Client: The target is an HMA domain-containing protein from Mycobacteriales, possibly just one domain of it.

Target sequence: MLPGTSHLHTLWGYGTYGLMRTTTVTVTGMSCGHCATSVREEITEIPGVRSVDVDLASGSVTIDSDSVLEAAAIKTAVKDAGYQLAS

Starting nanobody: DVQLVESGGGLVQPGGSLRLSCAYSGSIHRIRTIDWYRQAPGKERELVAGITIHYAGGADSTNYADSVKGRFTISRDSAKNTVYLQMNSLKPEDTAVYYCNAKTRRAGREYNYWGQGTQVTVSS

The two are predicted to dock like this:
Amino acid sequence: MLPGTSHLHTLWGYGTYGLMRTTTVTVTGMSCGHCATSVREEITEIPGVRSVDVDLASGSVTIDSDSVLEAAAIKTAVKDAGYQLAS
Amino acid sequence: DVQLVESGGGLVQPGGSLRLSCAYSGSIHRIRTIDWYRQAPGKERELVAGITIHYAGGADSTNYADSVKGRFTISRDSAKNTVYLQMNSLKPEDTAVYYCNAKTRRAGREYNYWGQGTQVTVSS
């Protein structure tokens, strides 16, 4: 991970870099907008999460946070919403 | 819901060491703090050490009762979902049942969960 550009000082990928972190996971079983809302709400409860974007078509969930999120916290949030992380 | 299981208690001589474990499970993303309390016979339960969990990187925040500072260390292994209490330079006064407590938050409300406790006995 190399720092190098001011406009890219935002987070990208896994790991801590700069002031914000973007984590992308895939959630299986989401087939409707209500499903997406449930996942967003549970993940937002994790301390440090700033925003959650859910793409129903792919099952992709993009999470912006203050720094690296623990995988176990994401997993239990998705489970409490009623779904499962893709392996 | 959150479940807590303590382990690692036992009998030890003064000056000895023990490491307690608190394994947490369930809706762990809701946990804000994990604290160790202890209760000696005939006494009220008292806070020993606590850890505030920061899921967004960095070191967790810790705090200690004055009576254990410099002797006890609280830590967390996030990969194992376990909080440890390393107890060094143990004294007979440390004899107690040690309890793990988790404080969670859901929809603005705070909840407390307790383990069953583990006995620590410091005696020659």
């Amino acid at each position: 991970m190399l720092p190098g550009t001011s406009h890219l000082h935002t987070l990208w990928g896994y790991g801590t870099y700069g002031l914000m972190r973007t984590t992308t996971v895939t959630v299986t079983g989401m087939s409707c907008g209500h499903c997406a809302t449930s996942v967003r709400e549970e993940i937002t409860e994790i301390p440090g999460v700033r925003s959650v974007d859910v793409d129903l078509a792919s099952g992709s969930v993009t999470i912006d946070s203050d720094s690296v999120l623990e995988a176990a916290a994401i997993k239990t949030a998705v489970k409490d919403a009623g779904y499962q992380l893709a392996s | 819901d959150v479940q807590l299981v303590e382990s690692g208690g036992g009998l030890v001589q003064p000056g000895g060491s023990l490491r307690l474990s608190c394994a947490y499970s369930g809706s762990i993303h809701r946990i804000r703090t994990i604290d160790w309390y202890r209760q000696a016979p005939g006494k009220e339960r008292e806070l020993v050490a606590g850890i505030t969990i920061h899921y967004a990187g960095g070191a967790d925040s810790t705090n200690y009762a004055d009576s254990v500072k410099g002797r006890f260390t609280i830590s967390r292994d996030s990969a194992k979902n376990t909080v440890y209490l390393q107890m060094n330079s143990l004294k007979p006064e440390d004899t107690a049942v040690y309890y793990c407590n988790a404080k969670t938050r859901r929809a603005g409300r705070e909840y407390n969960y307790w383990g069953q406790g583990t006995q620590v006995t410091v005696s020659s």

Where is the site?

Consultant: It spans target helix residues Glu42, Glu45, Ala72, Ala73, Thr76, Ala77 and Asp80, plus loop residues Ile46, Pro47 and Ser67 through Glu70. Numbering is sequential along each chain, not by antibody convention. Structures and outcomes here are computed, so experiments might disagree.

Client: If Ser27Val goes into the binder's CDR1, is the complex more or less stable?

Consultant: Less stable, by prediction. Valine replaces a hydroxyl with a branched hydrocarbon, but neither design docks convincingly, so contacts cannot explain the loss. The start remains the incumbent, our best so far.

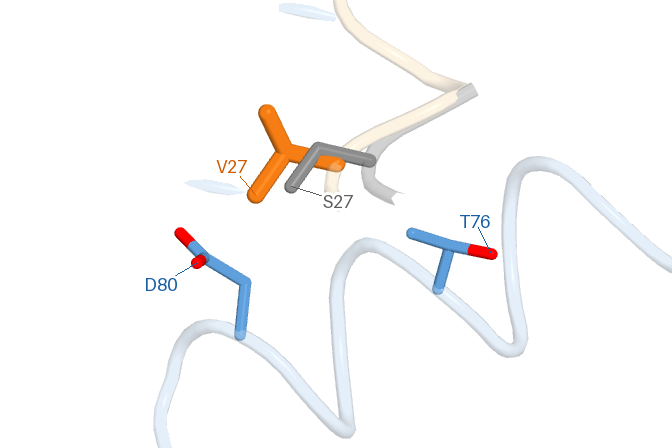
Ser27Val near target Thr76 and Asp80, with the old side chain gray, the new one orange and target residues blue. These views use one predicted model apiece and draw its polar contacts as dashes; the text counts only contacts that most of the models share.

Client: Do Gly57Ile in CDR2 and Ala107Lys in CDR3 leave the target bound more firmly?

Consultant: Yes, more firmly in the model, and both swaps carry forward. A credible pose appears, with binder Ile57 grazing target Val68 and binder Lys107 grazing target Glu45. Hydrophobic contact and charge attraction may contribute, but neither swap is tested alone.

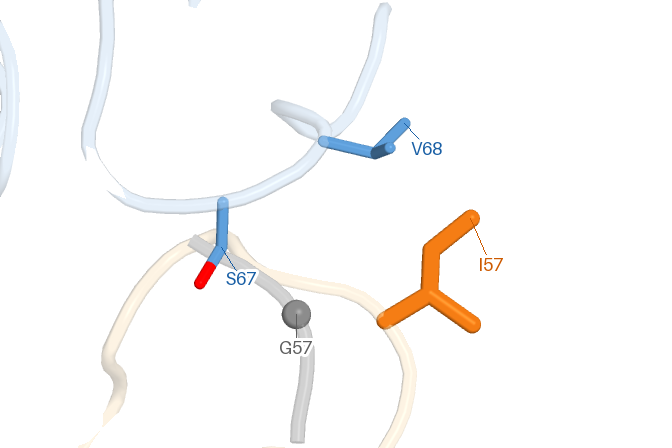
Gly57Ile beside target Ser67 and Val68.

Client: After Arg105Ser in CDR3, does the binder bind more or less avidly?

Consultant: Apparently neither; predicted binding is about level, and the incumbent stays. Either residue only brushes target Glu45, suggesting this charge adds little. Binder His29 gains hydrogen bonds to target Thr76, without evident net benefit.

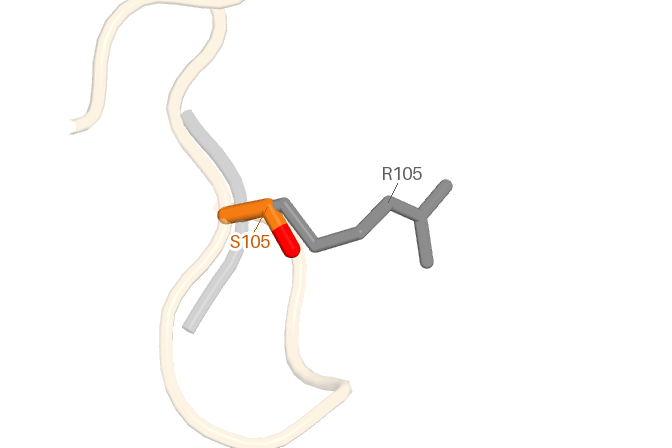
Arg105Ser, with no target residue near enough to draw.

Client: Do Ile28Thr in CDR1 and Lys107Ala push affinity up or down?

Consultant: Far down, the model says, with no reliable pose. The incumbent's Ile28 rests against target Ala72 and Thr76, which smaller, polar threonine may cover poorly. Alanine also removes the charge near target Glu45. Either loss could matter.

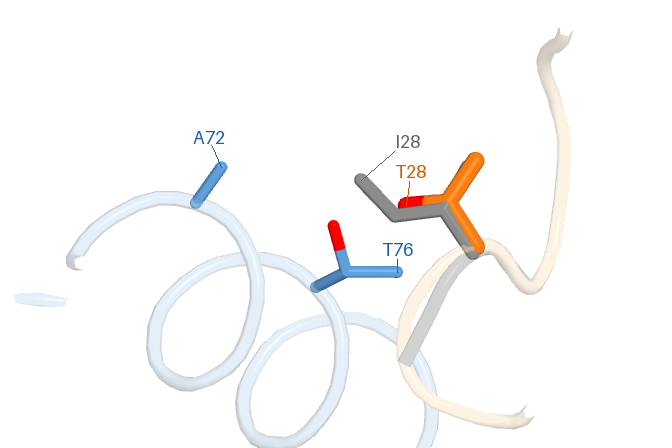
Ile28Thr overlaid on the earlier pose, near target Ala72 and Thr76.

Client: Would Ser27Thr hurt how this binder sticks?

Consultant: Yes, it's predicted to hurt. Binder Ser27 hydrogen-bonds to target Asp80 in the incumbent. Threonine keeps the hydroxyl, yet docking becomes uncertain. Like valine, it branches next to the backbone, which may fit badly here.

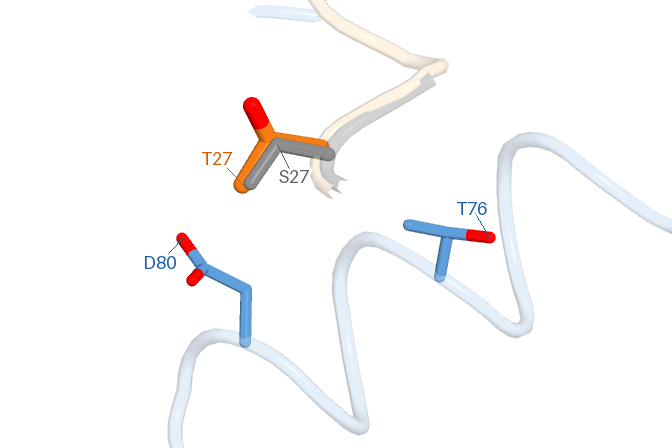
Ser27Thr beside target Thr76 and Asp80.

Client: What's your verdict on Tyr55Lys in CDR2: help, hindrance or neither?

Consultant: A large predicted hindrance. Binder Tyr55 lies against target Ile46, Pro47 and Ala73, and shares a backbone-to-backbone hydrogen bond with target Glu70. Flexible, charged lysine probably suits that nonpolar patch poorly, and this design finds no settled placement.

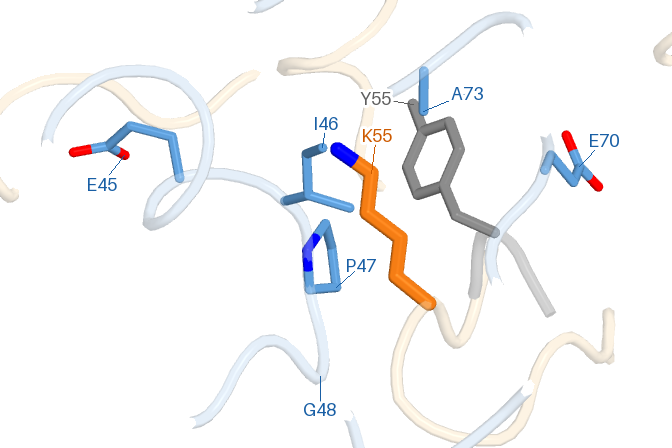
Tyr55Lys overlaid on the earlier pose, near target Ile46, Pro47 and Ala73.

Client: With Tyr55Arg plus Arg106Lys in CDR3, is the complex more or less stable?

Consultant: Far less stable, as modelled, with no dependable pose. The swaps remove the aromatic ring and alter binder Arg106, which forms a salt bridge with target Glu42. Arginine's flat but charged tip may be a poor substitute for a ring.

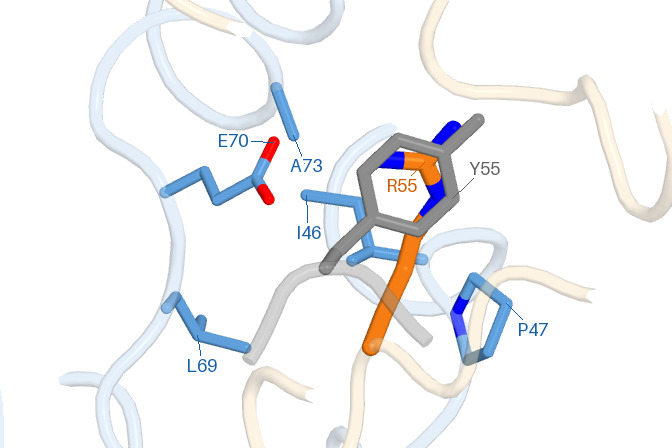
Tyr55Arg overlaid on the earlier pose, near target Pro47, Glu70 and Ala73.

Client: I'm curious whether Tyr55Arg with Arg106Ser holds the target more firmly than the incumbent does.

Consultant: No, much less firmly, by prediction, and docking is again unresolved. Serine cannot form the salt bridge to target Glu42. Both designs share Tyr55Arg, making it a suspect, though neither isolates it.

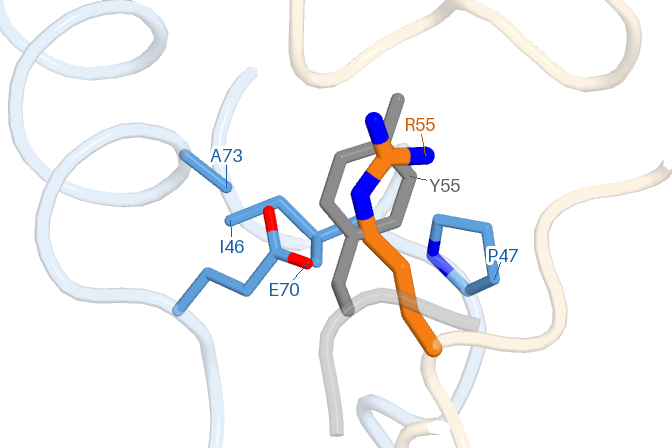
Tyr55Arg beside target Ile46, Pro47, Glu70 and Ala73.

Client: After His29Phe in CDR1 with Arg106Lys, is binding more or less avid?

Consultant: More avid, the model suggests, making this the incumbent. Binder His29 hydrogen-bonds to target Glu42 and touches target Ile46, Ala73, Thr76, Ala77 and Asp80. Phenylalanine gives up that bond but keeps the packing, extends it to target Glu42 and Glu45, and makes a backbone hydrogen bond to target Thr76.

Meanwhile, binder Lys106 loses arginine's salt bridge and only skims target Glu45, and binder Tyr55 stops packing against target Ile46. The larger, more hydrophobic ring plausibly outweighs these losses, although the credit belongs to the pair.

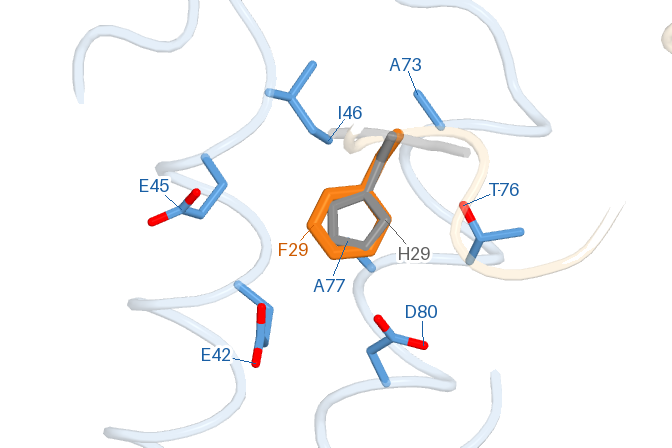
His29Phe among target Glu42, Ile46, Ala73, Thr76 and Ala77.

Client: Does Tyr55Leu push affinity up or down?

Consultant: Sharply down, in the prediction, leaving no trustworthy pose. The incumbent's tyrosine sits against target Pro47 and Ala73. Leucine is hydrophobic, so that property alone seems insufficient; the patch may need a broad, flat surface.

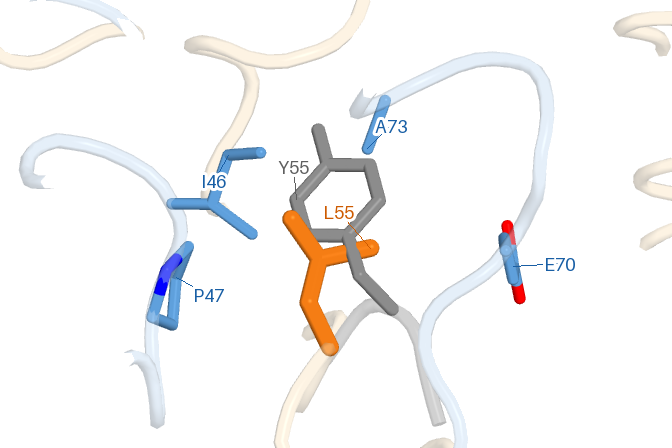
Tyr55Leu overlaid on the earlier pose, near target Pro47 and Ala73.

Client: Would Arg30Lys in CDR1 with Tyr55Phe hurt binding?

Consultant: Yes, it's predicted to hurt badly, with no clear docking. Binder Arg30 forms salt bridges with target Glu42, Glu45 and Asp80, which lysine's single amino group may struggle to span. Phenylalanine keeps tyrosine's ring but drops its hydroxyl. Both swaps look conservative, and their effects cannot be separated.

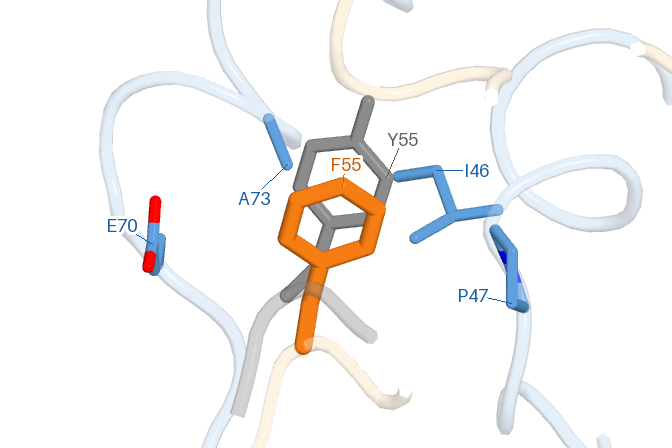
Tyr55Phe beside target Pro47, Glu70 and Ala73.

Client: Is Ile28Leu with Tyr55Lys a help, a hindrance or neither?

Consultant: A major hindrance, computationally, and the pose becomes uncertain. Leucine reshapes a side chain touching target Thr76, while lysine removes the ring from target Pro47 and Ala73. Tyr55Lys is damaging alone in the earlier design, so it is the likelier cause.

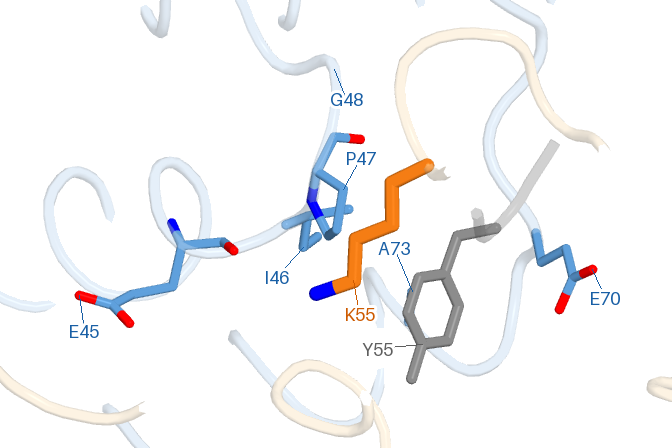
Tyr55Lys overlaid on the earlier pose, near target Pro47, Glu70 and Ala73.

Client: If Phe29His goes in with His54Glu in CDR2, is the complex more or less stable?

Consultant: Less stable, by prediction. Binder His29 hydrogen-bonds to target Glu42 and Thr76 but packs less extensively than phenylalanine. Binder residue 54 only grazes target Pro47 either way. Packing may matter more than those bonds, though adding glutamate near an acidic surface could also cost something.

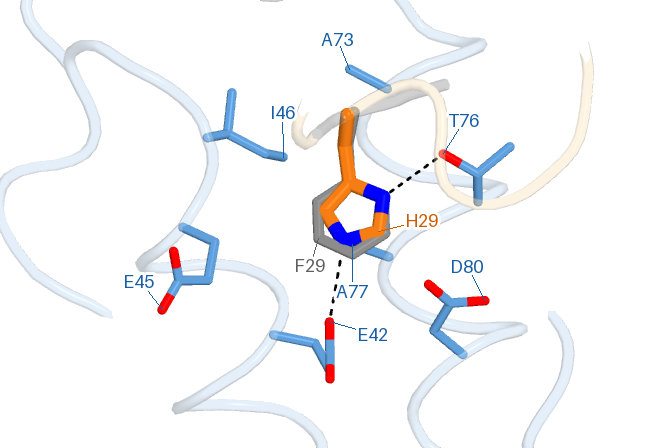
Phe29His among target Glu42, Glu45, Ile46 and Thr76.

Client: Does Gly26Ser in CDR1 leave the target bound more firmly?

Consultant: No, far less firmly in the model, with no convincing placement. Binder Gly26 hardly meets target Thr76, so contacts don't explain this. Glycine may allow a backbone shape the loop needs.

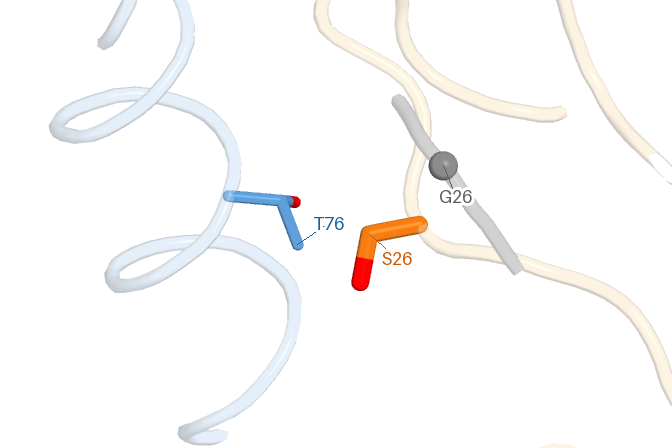
Gly26Ser overlaid on the earlier pose, near target Thr76.

Client: After Phe29Ser and Tyr55Leu, is binding more or less avid?

Consultant: Much less avid, as computed, and no pose is dependable. Serine is probably too small to cover the surface around target Ile46 and Ala77. However, Tyr55Leu alone already causes a large loss, so serine's share is unknown.

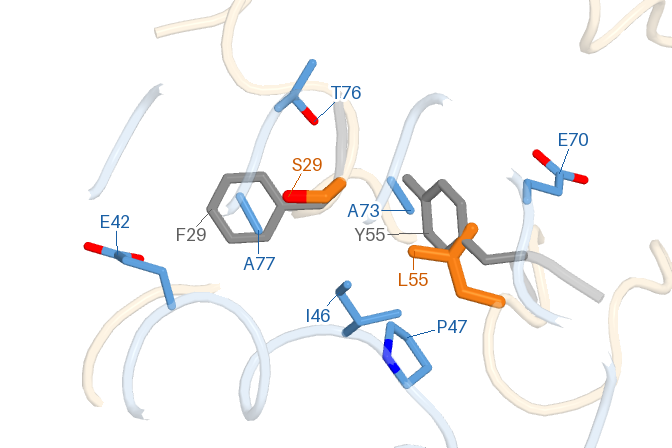
Phe29Ser and Tyr55Leu overlaid on the earlier pose, near target Ile46, Pro47, Ala73 and Ala77.

Client: Do Gly26Thr and Arg30Tyr move affinity up or down?

Consultant: Steeply down, the model says, with docking unresolved. Neutral tyrosine cannot replace arginine's salt bridges to target Glu42, Glu45 and Asp80, and threonine may restrict the loop as serine perhaps does. Either could be responsible.

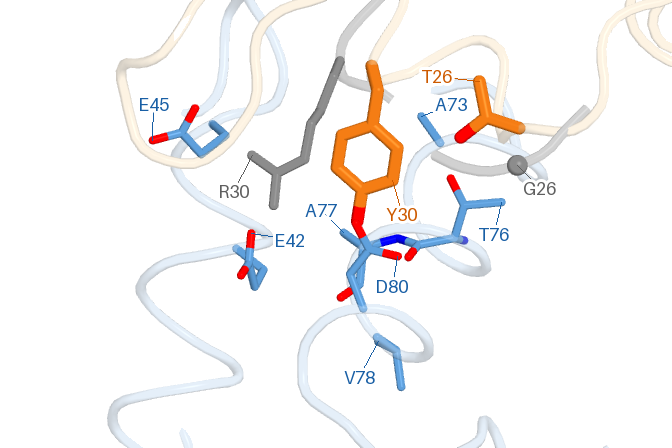
Gly26Thr and Arg30Tyr overlaid on the earlier pose, near target Glu42, Glu45, Thr76 and Asp80.

Client: Would Tyr55Trp hurt how the binder sticks?

Consultant: No, it's predicted to help greatly, and this design becomes the incumbent. Tryptophan keeps tyrosine's contacts with target Pro47 and Ala73 and the backbone bond to target Glu70, and now also packs against that glutamate.

Other binder residues gain too: Ile57 makes a backbone-to-backbone hydrogen bond with target Val68 and leans on target Glu70, to which binder Ser78 now hydrogen-bonds. The larger ring system seems to seat CDR2 better along this target loop.

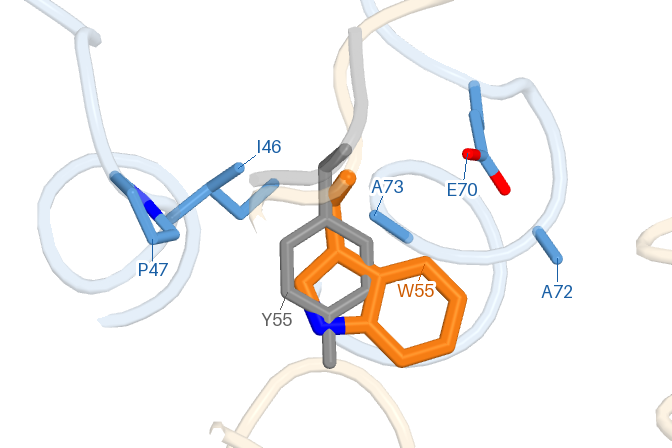
Tyr55Trp beside target Pro47, Glu70 and Ala73.

Client: What's your verdict on Ile28Leu with Phe29Tyr: help, hindrance or neither?

Consultant: Neither, really, in the prediction, so the incumbent stays. Binder Leu28 still packs against target Thr76 and adds a backbone hydrogen bond to it. Binder Tyr29 keeps the ring contacts and hydrogen-bonds to target Glu42 and Asp80, but lacks phenylalanine's backbone bond. Binder Arg30 loses its bridge to target Asp80, and binder Ser78 its bond to target Glu70. Gains and losses may cancel.

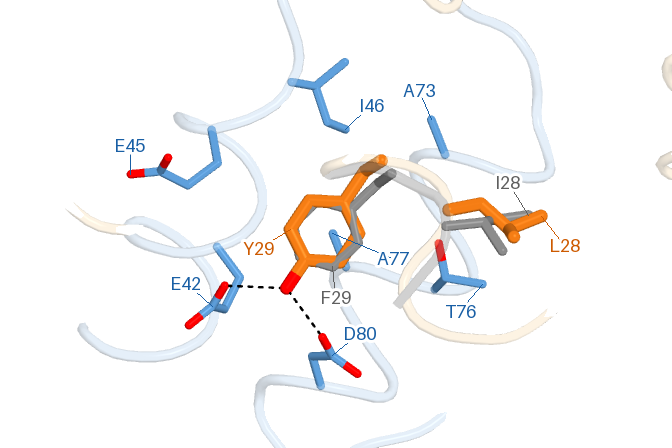
Ile28Leu and Phe29Tyr near target Glu42, Thr76 and Asp80.

Client: Which design is best overall?

Consultant: The one carrying His29Phe, Tyr55Trp, Gly57Ile, Arg106Lys and Ala107Lys. It is predicted to bind far better than the start, with a confidently modelled interface.

Its sequence: DVQLVESGGGLVQPGGSLRLSCAYSGSIFRIRTIDWYRQAPGKERELVAGITIHWAIGADSTNYADSVKGRFTISRDSAKNTVYLQMNSLKPEDTAVYYCNAKTRKKGREYNYWGQGTQVTVSS

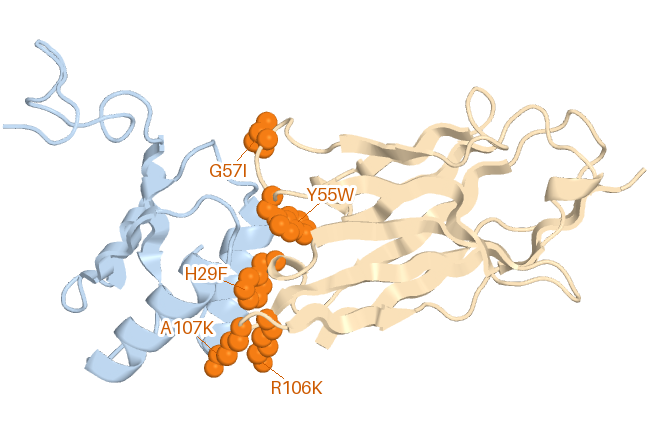
The final complex, with the target pale blue, the binder pale orange and side chains that differ from the start as orange spheres.

Client: So what does this target want from a binder?

Consultant: The predictions favor an interface carried by CDR1 and CDR2, with aromatic rings on the nonpolar surface and polar partners for the surrounding acids. The clearest preference is tryptophan at binder position 55, against target Pro47, Glu70 and Ala73. Phenylalanine suits binder position 29, lying across the target's helices, and tyrosine appears tolerated there alongside Ile28Leu.

Around those rings, the favored binder keeps Arg30 for target Glu42, Glu45 and Asp80, Ser27 for target Asp80, an aliphatic residue at 28 for target Thr76, and Ile57 along target Val68. Binder Arg32 bonds to the backbone of target Glu45 and touches target Pro47. The binder's framework Arg76 and Ser78 engage target Glu70, although binder Asp60 puts a like charge nearby.

The predictions argue against lysine, leucine and probably arginine at binder position 55, valine or threonine at 27, and replacing Gly26. Changing binder Arg30 also looks risky, though that evidence comes only from paired swaps. Extra hydrogen bonds do not reliably improve predicted binding, so preserve the ring packing first.